User: An exposed phenylalanine sits on a helix of my target, the DUF1798 domain-containing protein from Staphylococcus felis. How does my nanobody meet the surface around it?

Target: MVSNLNQDLLLIKERYTLARNGYQFDFDNEIKPFVQRVDHHMSEFKRYEHEVLGIQYFNQTHFNNLIQLIEDLSITCHYPKTSLKIFMNQYKTVQHHIQMLQ

Starting nanobody: EVQLVESGGGLVQPGGSLRLSCAASGFDIRIYAMSWVRQAPGKGLEWIGRIRFLDRTDYNPSLKSLVTISRDNSKNTLYLQMNSLRAEDTATYYCARLPMYLHSAPGYNLALYDYWGQGTTVTVSS

Structure prediction before any mutation:
Amino acid sequence: MVSNLNQDLLLIKERYTLARNGYQFDFDNEIKPFVQRVDHHMSEFKRYEHEVLGIQYFNQTHFNNLIQLIEDLSITCHYPKTSLKIFMNQYKTVQHHIQMLQ
Amino acid sequence: EVQLVESGGGLVQPGGSLRLSCAASGFDIRIYAMSWVRQAPGKGLEWIGRIRFLDRTDYNPSLKSLVTISRDNSKNTLYLQMNSLRAEDTATYYCARLPMYLHSAPGYNLALYDYWGQGTTVTVSS
């Protein structure tokens, strides 16, 4: 469960770095499949909602926020116009929430 | 430059159907969350629904059975299909765009939208 989240977050950071360095992702062959992969992992994660909400200090707000942010990041990481400040704030928030699950 | 132009409004009889269009320019509608919003005469803005990445939709619960949002990526155009129209559906209909980093934000929060069209007017009358 958490390993897929960690792997997706690392790929998000790598893709943003590539985008900021001038790499142009292909929508049909690179962006869409990646977003679909993350969406699949989020749908699996949602199935564990009851179990995850049983983790100490991890509440419904953390659960909803984690899902919203990683879904947003899976799209925005591909575009260099995405603000570095906004990206890094969202990335660090997701990273913290995943840490709470470990 | 970002521009949104609604069309397809007009006079329609109760029980009829109508499809509105929102032609987008200056950005790719595939990658932005976009909404339809309406304003009845003398009323506030009412969020109708939204289409997001991979054509995911969510709707105002009170309107969900009456409307369908879709898009044609080859024409960069957003659509609102309305069925079983009633007098209370008389309104000016707008399309609006969310900034990309707010893709998953609540669609009903109308303060978050960065670009709006001029609107197209639908009148439902006998």
């Amino acid at each position: 469960m958490v390993s897929n989240l960690n792997q997706d977050l690392l790929l998000i950071k790598e893709r943003y770095t590539l985008a900021r360095n001038g790499y142009q992702f292909d929508f049909d062959n690179e962006i869409k499949p990646f977003v679909q992969r993350v969406d699949h992992h989020m749908s699996e994660f949602k199935r564990y909602e009851h179990e995850v909400l049983g983790i100490q200090y991890f509440n419904q707000t953390h659960f909803n926020n984690l899902i919203q942010l990683i879904e947003d990041l899976s799209i925005t990481c591909h575009y260099p116009k995405t603000s570095l400040k906004i990206f890094m704030n969202q990335y660090k928030t997701v990273q913290h929430h995943i840490q709470m699950l470990q | 430059e970002v521009q949104l132009v609604e069309s397809g409004g007009g006079l329609v009889q109760p029980g009829g159907s109508l499809r509105l269009s929102c032609a987008a320019s200056g950005f790719d509608i595939r990658i932005y969350a976009m909404s339809w919003v309406r304003q009845a005469p003398g009323k506030g803005l009412e969020w109708i629904g939204r289409i997001r990445f991979l054509d995911r939709t969510d709707y105002n619960p009170s309107l969900k059975s009456l409307v369908t949002i879709s898009r044609d990526n080859s024409k960069n155009t957003l659509y609102l299909q309305m069925n079983s129209l009633r007098a209370e559906d008389t309104a000016t209909y707008y399309c609006a765009r969310l900034p990309m980093y707010l893709h998953s934000a609540p669609g009903y929060n109308l303060a978050l939208y960065d670009y709006w069209g001029q609107g197209t007017t639908v009148t439902v009358s006998s």

Advisor: All the complexes here are modelled, so structures and binding outcomes alike are predictions, not measurements. Numbering runs sequentially along each chain, without an antibody scheme.

That phenylalanine, target F27, touches binder R30 and I31 in CDR1 and F53 in CDR2. CDR2 also reaches target V35, D39 and I75, while CDR3 lies across target Q68, D72, I75, T76, Y79 and I86. This nanobody is the first baseline, and any design that beats it takes over.

User: What does F53->L + L54->H do in CDR2?

Advisor: It comes out behind in the prediction. In the baseline, binder F53 rests against target F27, V35 and I75, and L54 against target K32 and Q36. The new design cannot be placed reliably, so its contacts are unknown, and neither replacement can be singled out.

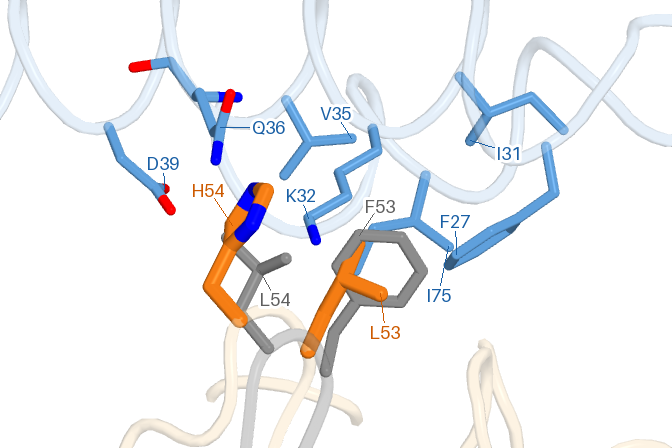
F53->L + L54->H near target F27, K32, V35, Q36 and I75, with old side chains gray, new ones orange and target residues blue. These views use one predicted model apiece and draw its polar contacts as dashes; the description keeps to bonds found in a majority of the models.

User: And F53->S + L54->Y at the same positions?

Advisor: The predicted effect is strongly negative. No dependable binding arrangement emerges. Serine is small and polar for the greasy patch around target V35 and I75, and tyrosine may crowd the helix at Q36, but both explanations are inferences.

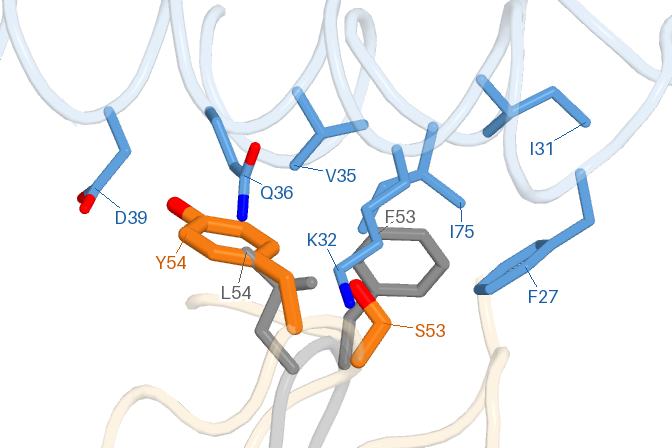
F53->S + L54->Y beside target F27, K32, V35, Q36 and I75.

User: What about S104->A in CDR3?

Advisor: It is predicted to be tolerated, finishing about level, so the baseline stays. Alanine gives up the side-chain hydrogen bond to target D72 but keeps the backbone one and the contact with target Q68. Binder H103 gains a backbone hydrogen bond to D72, which may offset the missing hydroxyl.

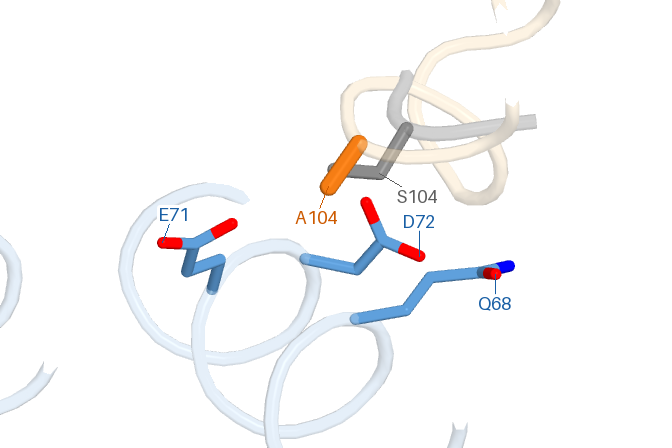
S104->A with target Q68, E71 and D72.

User: How does H103->G + S104->L fare in that loop?

Advisor: It is predicted to bind far worse. Baseline H103 leans on target I75, and S104 hydrogen-bonds to target D72, whereas the new design has no trustworthy placement. Leucine may be too bulky where serine and alanine fit, though this pair alone cannot separate it from the glycine.

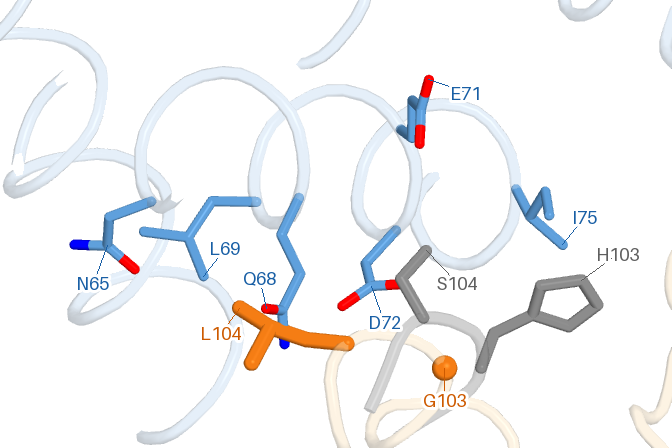
H103->G + S104->L laid onto the earlier design's pose, near target Q68, D72 and I75.

User: What happens with R30->I in CDR1?

Advisor: The replacement is predicted to be damaging. Binder R30 lies against target F27, and with isoleucine the complex becomes uncertain. A long, flexible side chain with a charged tip may suit this spot, next to acidic target D28, better than a short, branched hydrocarbon.

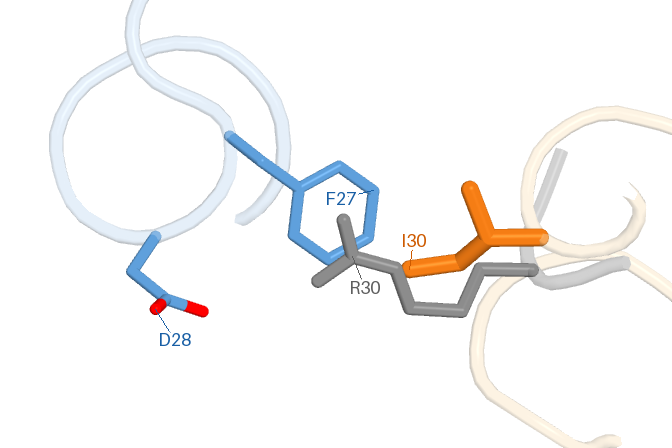
R30->I beside target F27 and D28.

User: Back in CDR3, what does S104->R do?

Advisor: It falls far behind in the prediction. Serine sits close against target Q68 and D72, and no reliable arrangement is found with arginine. Although its charge complements the nearby acids, size probably matters more here, given that alanine is tolerated.

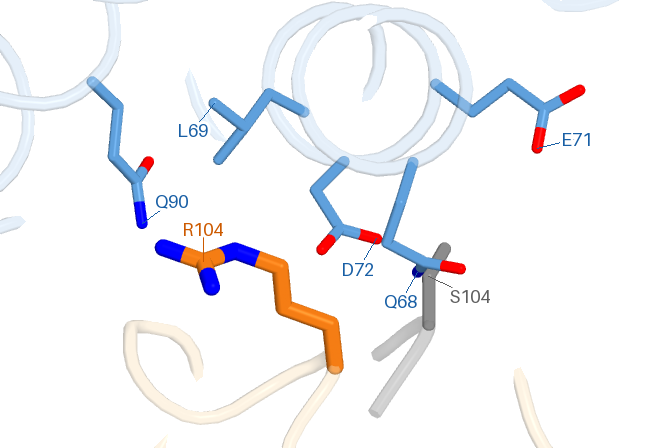
S104->R among target Q68, E71, D72 and Q90.

User: And R30->W + A105->Q, spanning CDR1 and CDR3?

Advisor: Predicted binding is much worse. In the baseline, R30 contacts target F27 and A105 only grazes target Q68. The new contacts cannot be read with confidence. Losing the arginine may hurt, as it does with isoleucine, but the larger residue at 105 could also contribute.

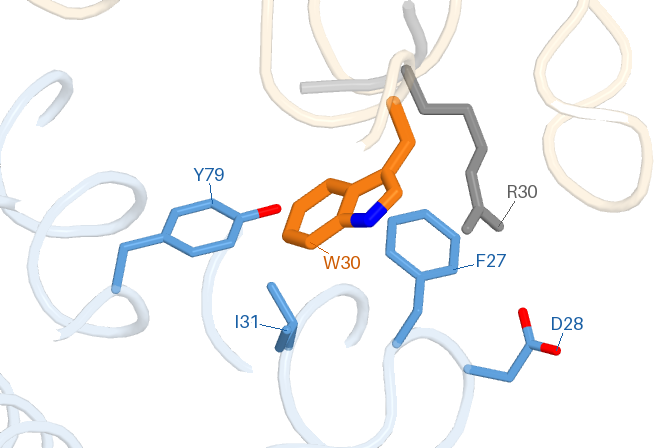
R30->W near target F27, D28 and Y79.

User: What comes of L102->I + H103->G in CDR3?

Advisor: This design comes out ahead in the prediction and becomes the baseline. Binder L102 has no consistent target contact, and I102 just brushes target D72. G103 trades the histidine's contact with target I75 for a backbone hydrogen bond to D72. Elsewhere, binder R52 gains a salt bridge to target E71, and binder L54 reaches target V35.

Glycine's flexibility may let the loop settle against the helix, although the credit belongs to the pair. The result also points to leucine as the likelier problem in H103->G + S104->L.

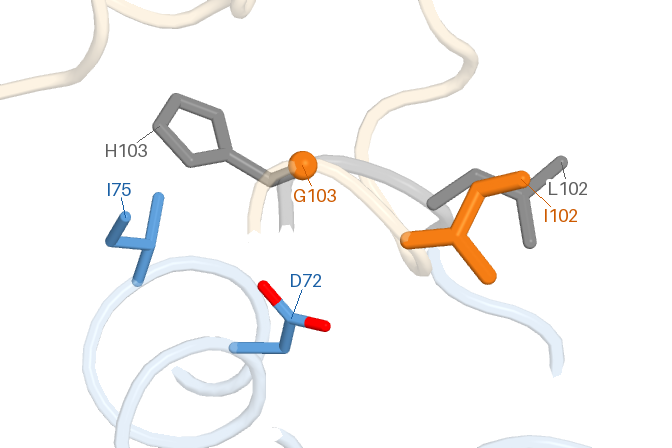
L102->I + H103->G with target D72 and I75.

User: What does F53->L do alone on this baseline?

Advisor: Its predicted effect is sharply negative. The phenylalanine spans target F27, V35 and I75, while the leucine design finds no convincing placement. Being hydrophobic is apparently not enough at this position, and shape may matter.

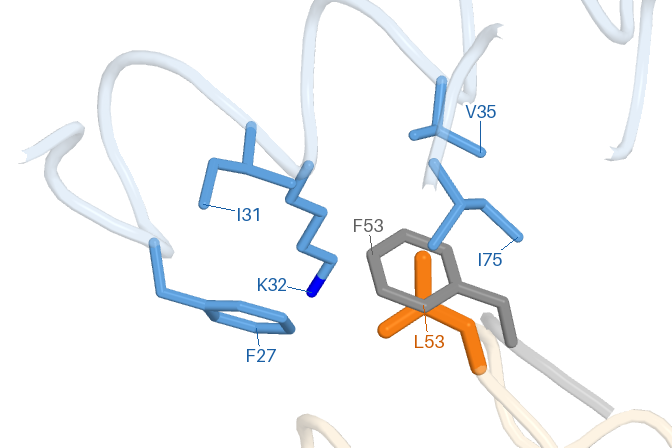
F53->L facing target F27, V35 and I75.

User: How about Y101->L + A105->E in CDR3?

Advisor: The pair is predicted to be very damaging. Baseline Y101 rests on target I86 and has a backbone hydrogen bond with target Q90, while A105 skims target Q68. The new complex is too uncertain to interpret. Losing the ring, or bringing a negative charge toward an acidic helix, could be responsible.

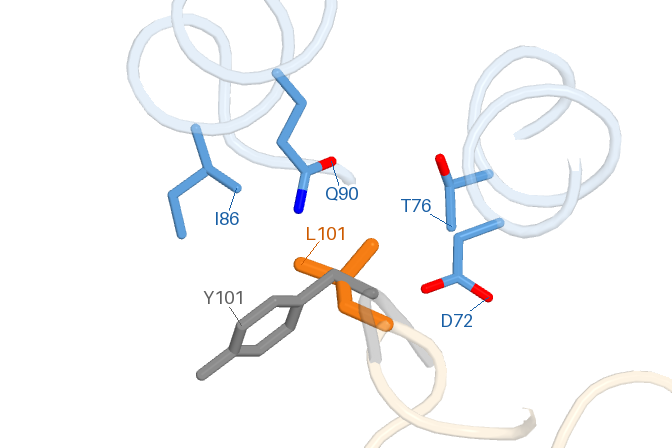
Y101->L near target D72, T76, I86 and Q90.

User: What about binder I31->V in CDR1?

Advisor: The modelled interface improves, and V31 is carried forward. Valine keeps isoleucine's contacts with target F27 and Y79, and binder M100 now also meets target I75. Trimming one carbon may allow a closer fit while preserving the branched, nonpolar surface that suits those aromatic rings.

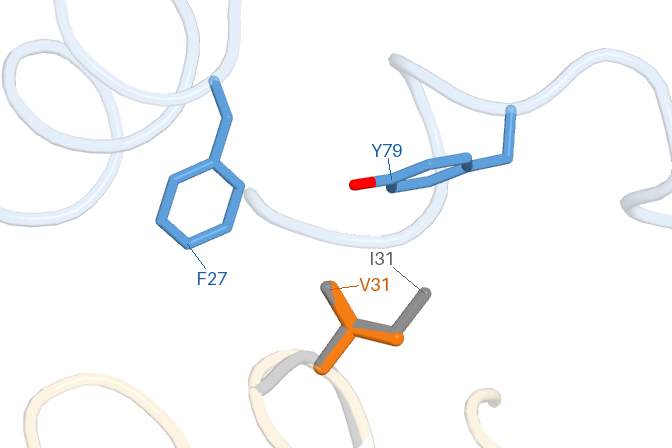
Binder I31->V beside target F27 and Y79.

User: And L54->S in CDR2?

Advisor: The prediction is essentially unchanged, so the baseline keeps leucine. L54 lies against target K32, V35 and Q36, whereas serine only brushes K32 and Q36. Binder R56 gains a salt bridge to target E71 but also approaches the like-charged target K46. These shifts may roughly cancel.

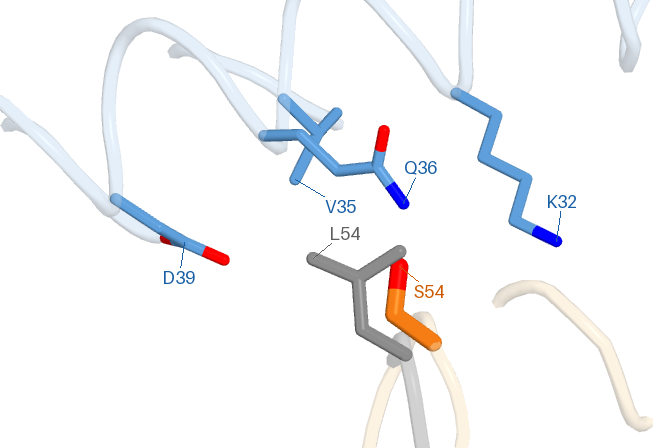
L54->S along target K32, V35, Q36 and D39.

User: What does L54->V + Y101->D do?

Advisor: The modelled interface deteriorates greatly. Of leucine's contacts, valine retains only target Q36. Aspartate loses the tyrosine's packing against target I86 and the backbone bond with Q90, leaving faint contacts that include the acidic target D72. Binder R56 also nears target K46. Since position 54 tolerates serine, the aspartate is the likelier cause, though it is not isolated.

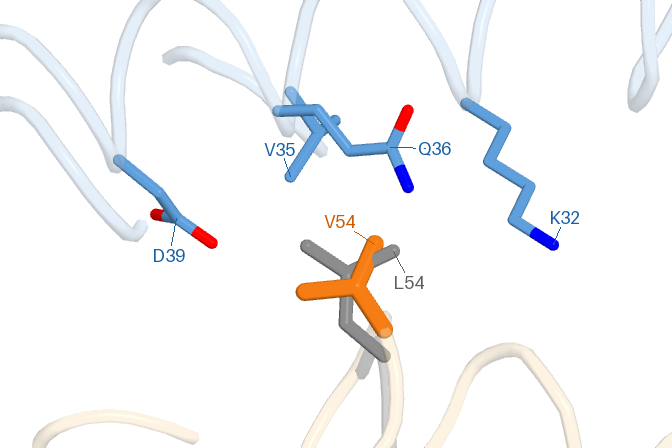
L54->V beside target K32, V35, Q36 and D39.

User: How does F53->W + I102->K fare?

Advisor: It is predicted to be tolerated, with no clear gain, and is not kept. Tryptophan holds on to target V35 and I75, leaves F27 and reaches D39 and E71. Lysine, like isoleucine, hardly meets target D72. Binder S104 gains a hydrogen bond to target E71 while binder L54 loses target K32, so contacts seem mostly redistributed.

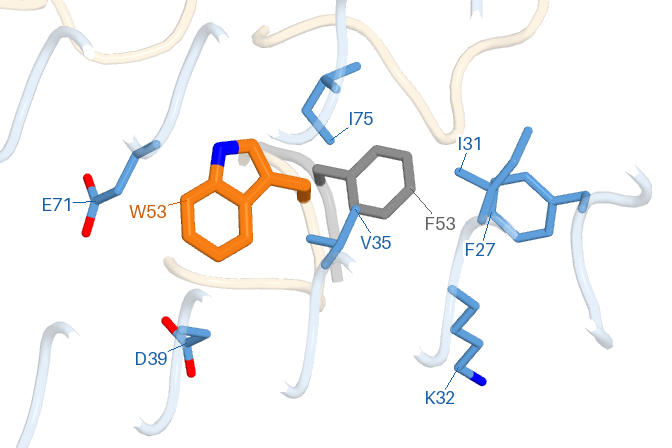
F53->W among target F27, V35, D39, E71 and I75.

User: And F53->P + Y101->H?

Advisor: This pair is predicted to bind better, and both replacements join the baseline. Of phenylalanine's contacts, proline keeps only target I75. Histidine preserves tyrosine's contact with target I86 and the backbone bond with Q90. Binder V31 gains target I75 and binder R56 forms a salt bridge with target E71, while binder L54 loses target K32.

Proline may shape CDR2 so that its neighbours fit better, but the benefit cannot be assigned to either replacement alone.

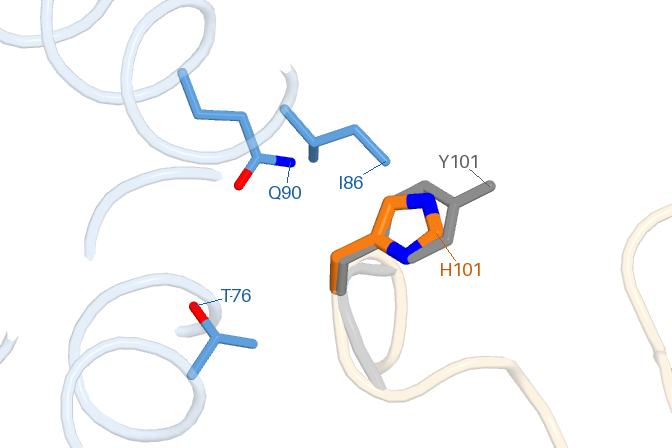
Y101->H with target T76, I86 and Q90.

User: What happens with P106->T in CDR3?

Advisor: It comes out far behind in the prediction. Proline only grazes target Q68, and threonine makes no lasting contact, yet binder G103 loses its backbone hydrogen bond to target D72. The rigid proline ring probably helps hold the loop in the shape that bond requires.

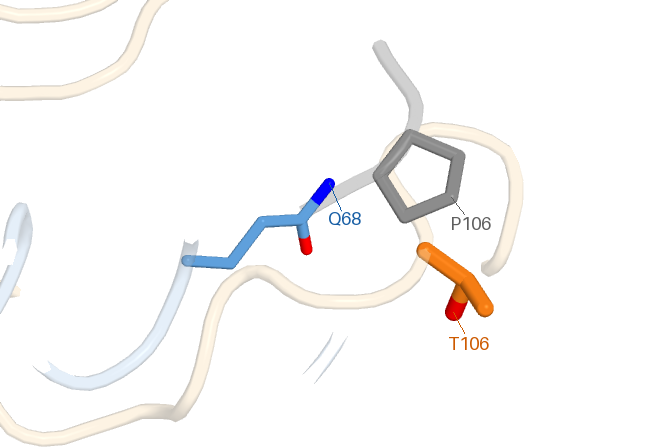
P106->T near target Q68.

User: What about Y32->P + R56->K, in CDR1 and CDR2?

Advisor: The predicted effect is heavily negative. Proline loses tyrosine's hydrogen bond to target K81. Lysine keeps the salt bridge to target D39 but not the one arginine makes to E71. Binder V31 comes away from target F27 and I75, and binder L54 shifts from target D39 to K32. Proline may distort CDR1, and lysine lacks arginine's broad charged group, so either could contribute.

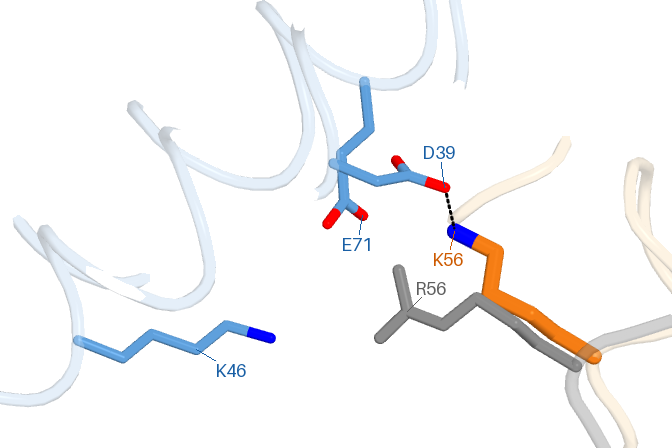
R56->K near target D39, K46 and E71.

User: Which design is best overall?

Advisor: The one carrying I31->V + F53->P + Y101->H + L102->I + H103->G. It is predicted to bind far better than the starting nanobody, and its interface is modelled with confidence.

Final nanobody: EVQLVESGGGLVQPGGSLRLSCAASGFDIRVYAMSWVRQAPGKGLEWIGRIRPLDRTDYNPSLKSLVTISRDNSKNTLYLQMNSLRAEDTATYYCARLPMHIGSAPGYNLALYDYWGQGTTVTVSS

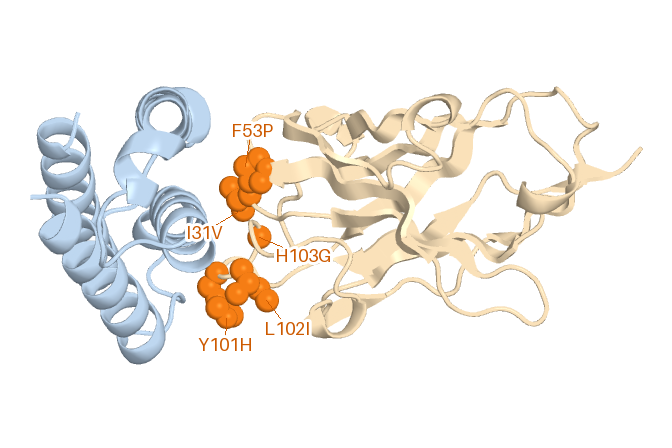
The whole final complex, with the target pale blue, the binder pale orange and side chains that differ from the start as orange spheres.

User: So what does this target want from a binder?

Advisor: The predictions favor nonpolar cover over target F27, I75 and Y79, supplied by a compact V31 together with M100 and P53. Position 53 follows no simple size rule: phenylalanine serves, as do tryptophan and proline in their paired designs, but leucine does not. At binder 101, a ring such as histidine or tyrosine appears to suit target I86.

Around that patch, they favor arginines facing acids: binder R30 with target D28, R52 with E71, and R56 with D39 and E71. Binder Y32 adds a hydrogen bond to target K81. In CDR3, G103 and a small residue at 104 form backbone hydrogen bonds with target D72, apparently supported by binder P106. Binder positions 54 and 102 look more forgiving.

The predictions argue against bulk at 104, isoleucine at 30 and threonine at 106. With less certainty, because the evidence comes from pairs, they also disfavor acidic residues at 101 or 105, proline at 32 and lysine at 56.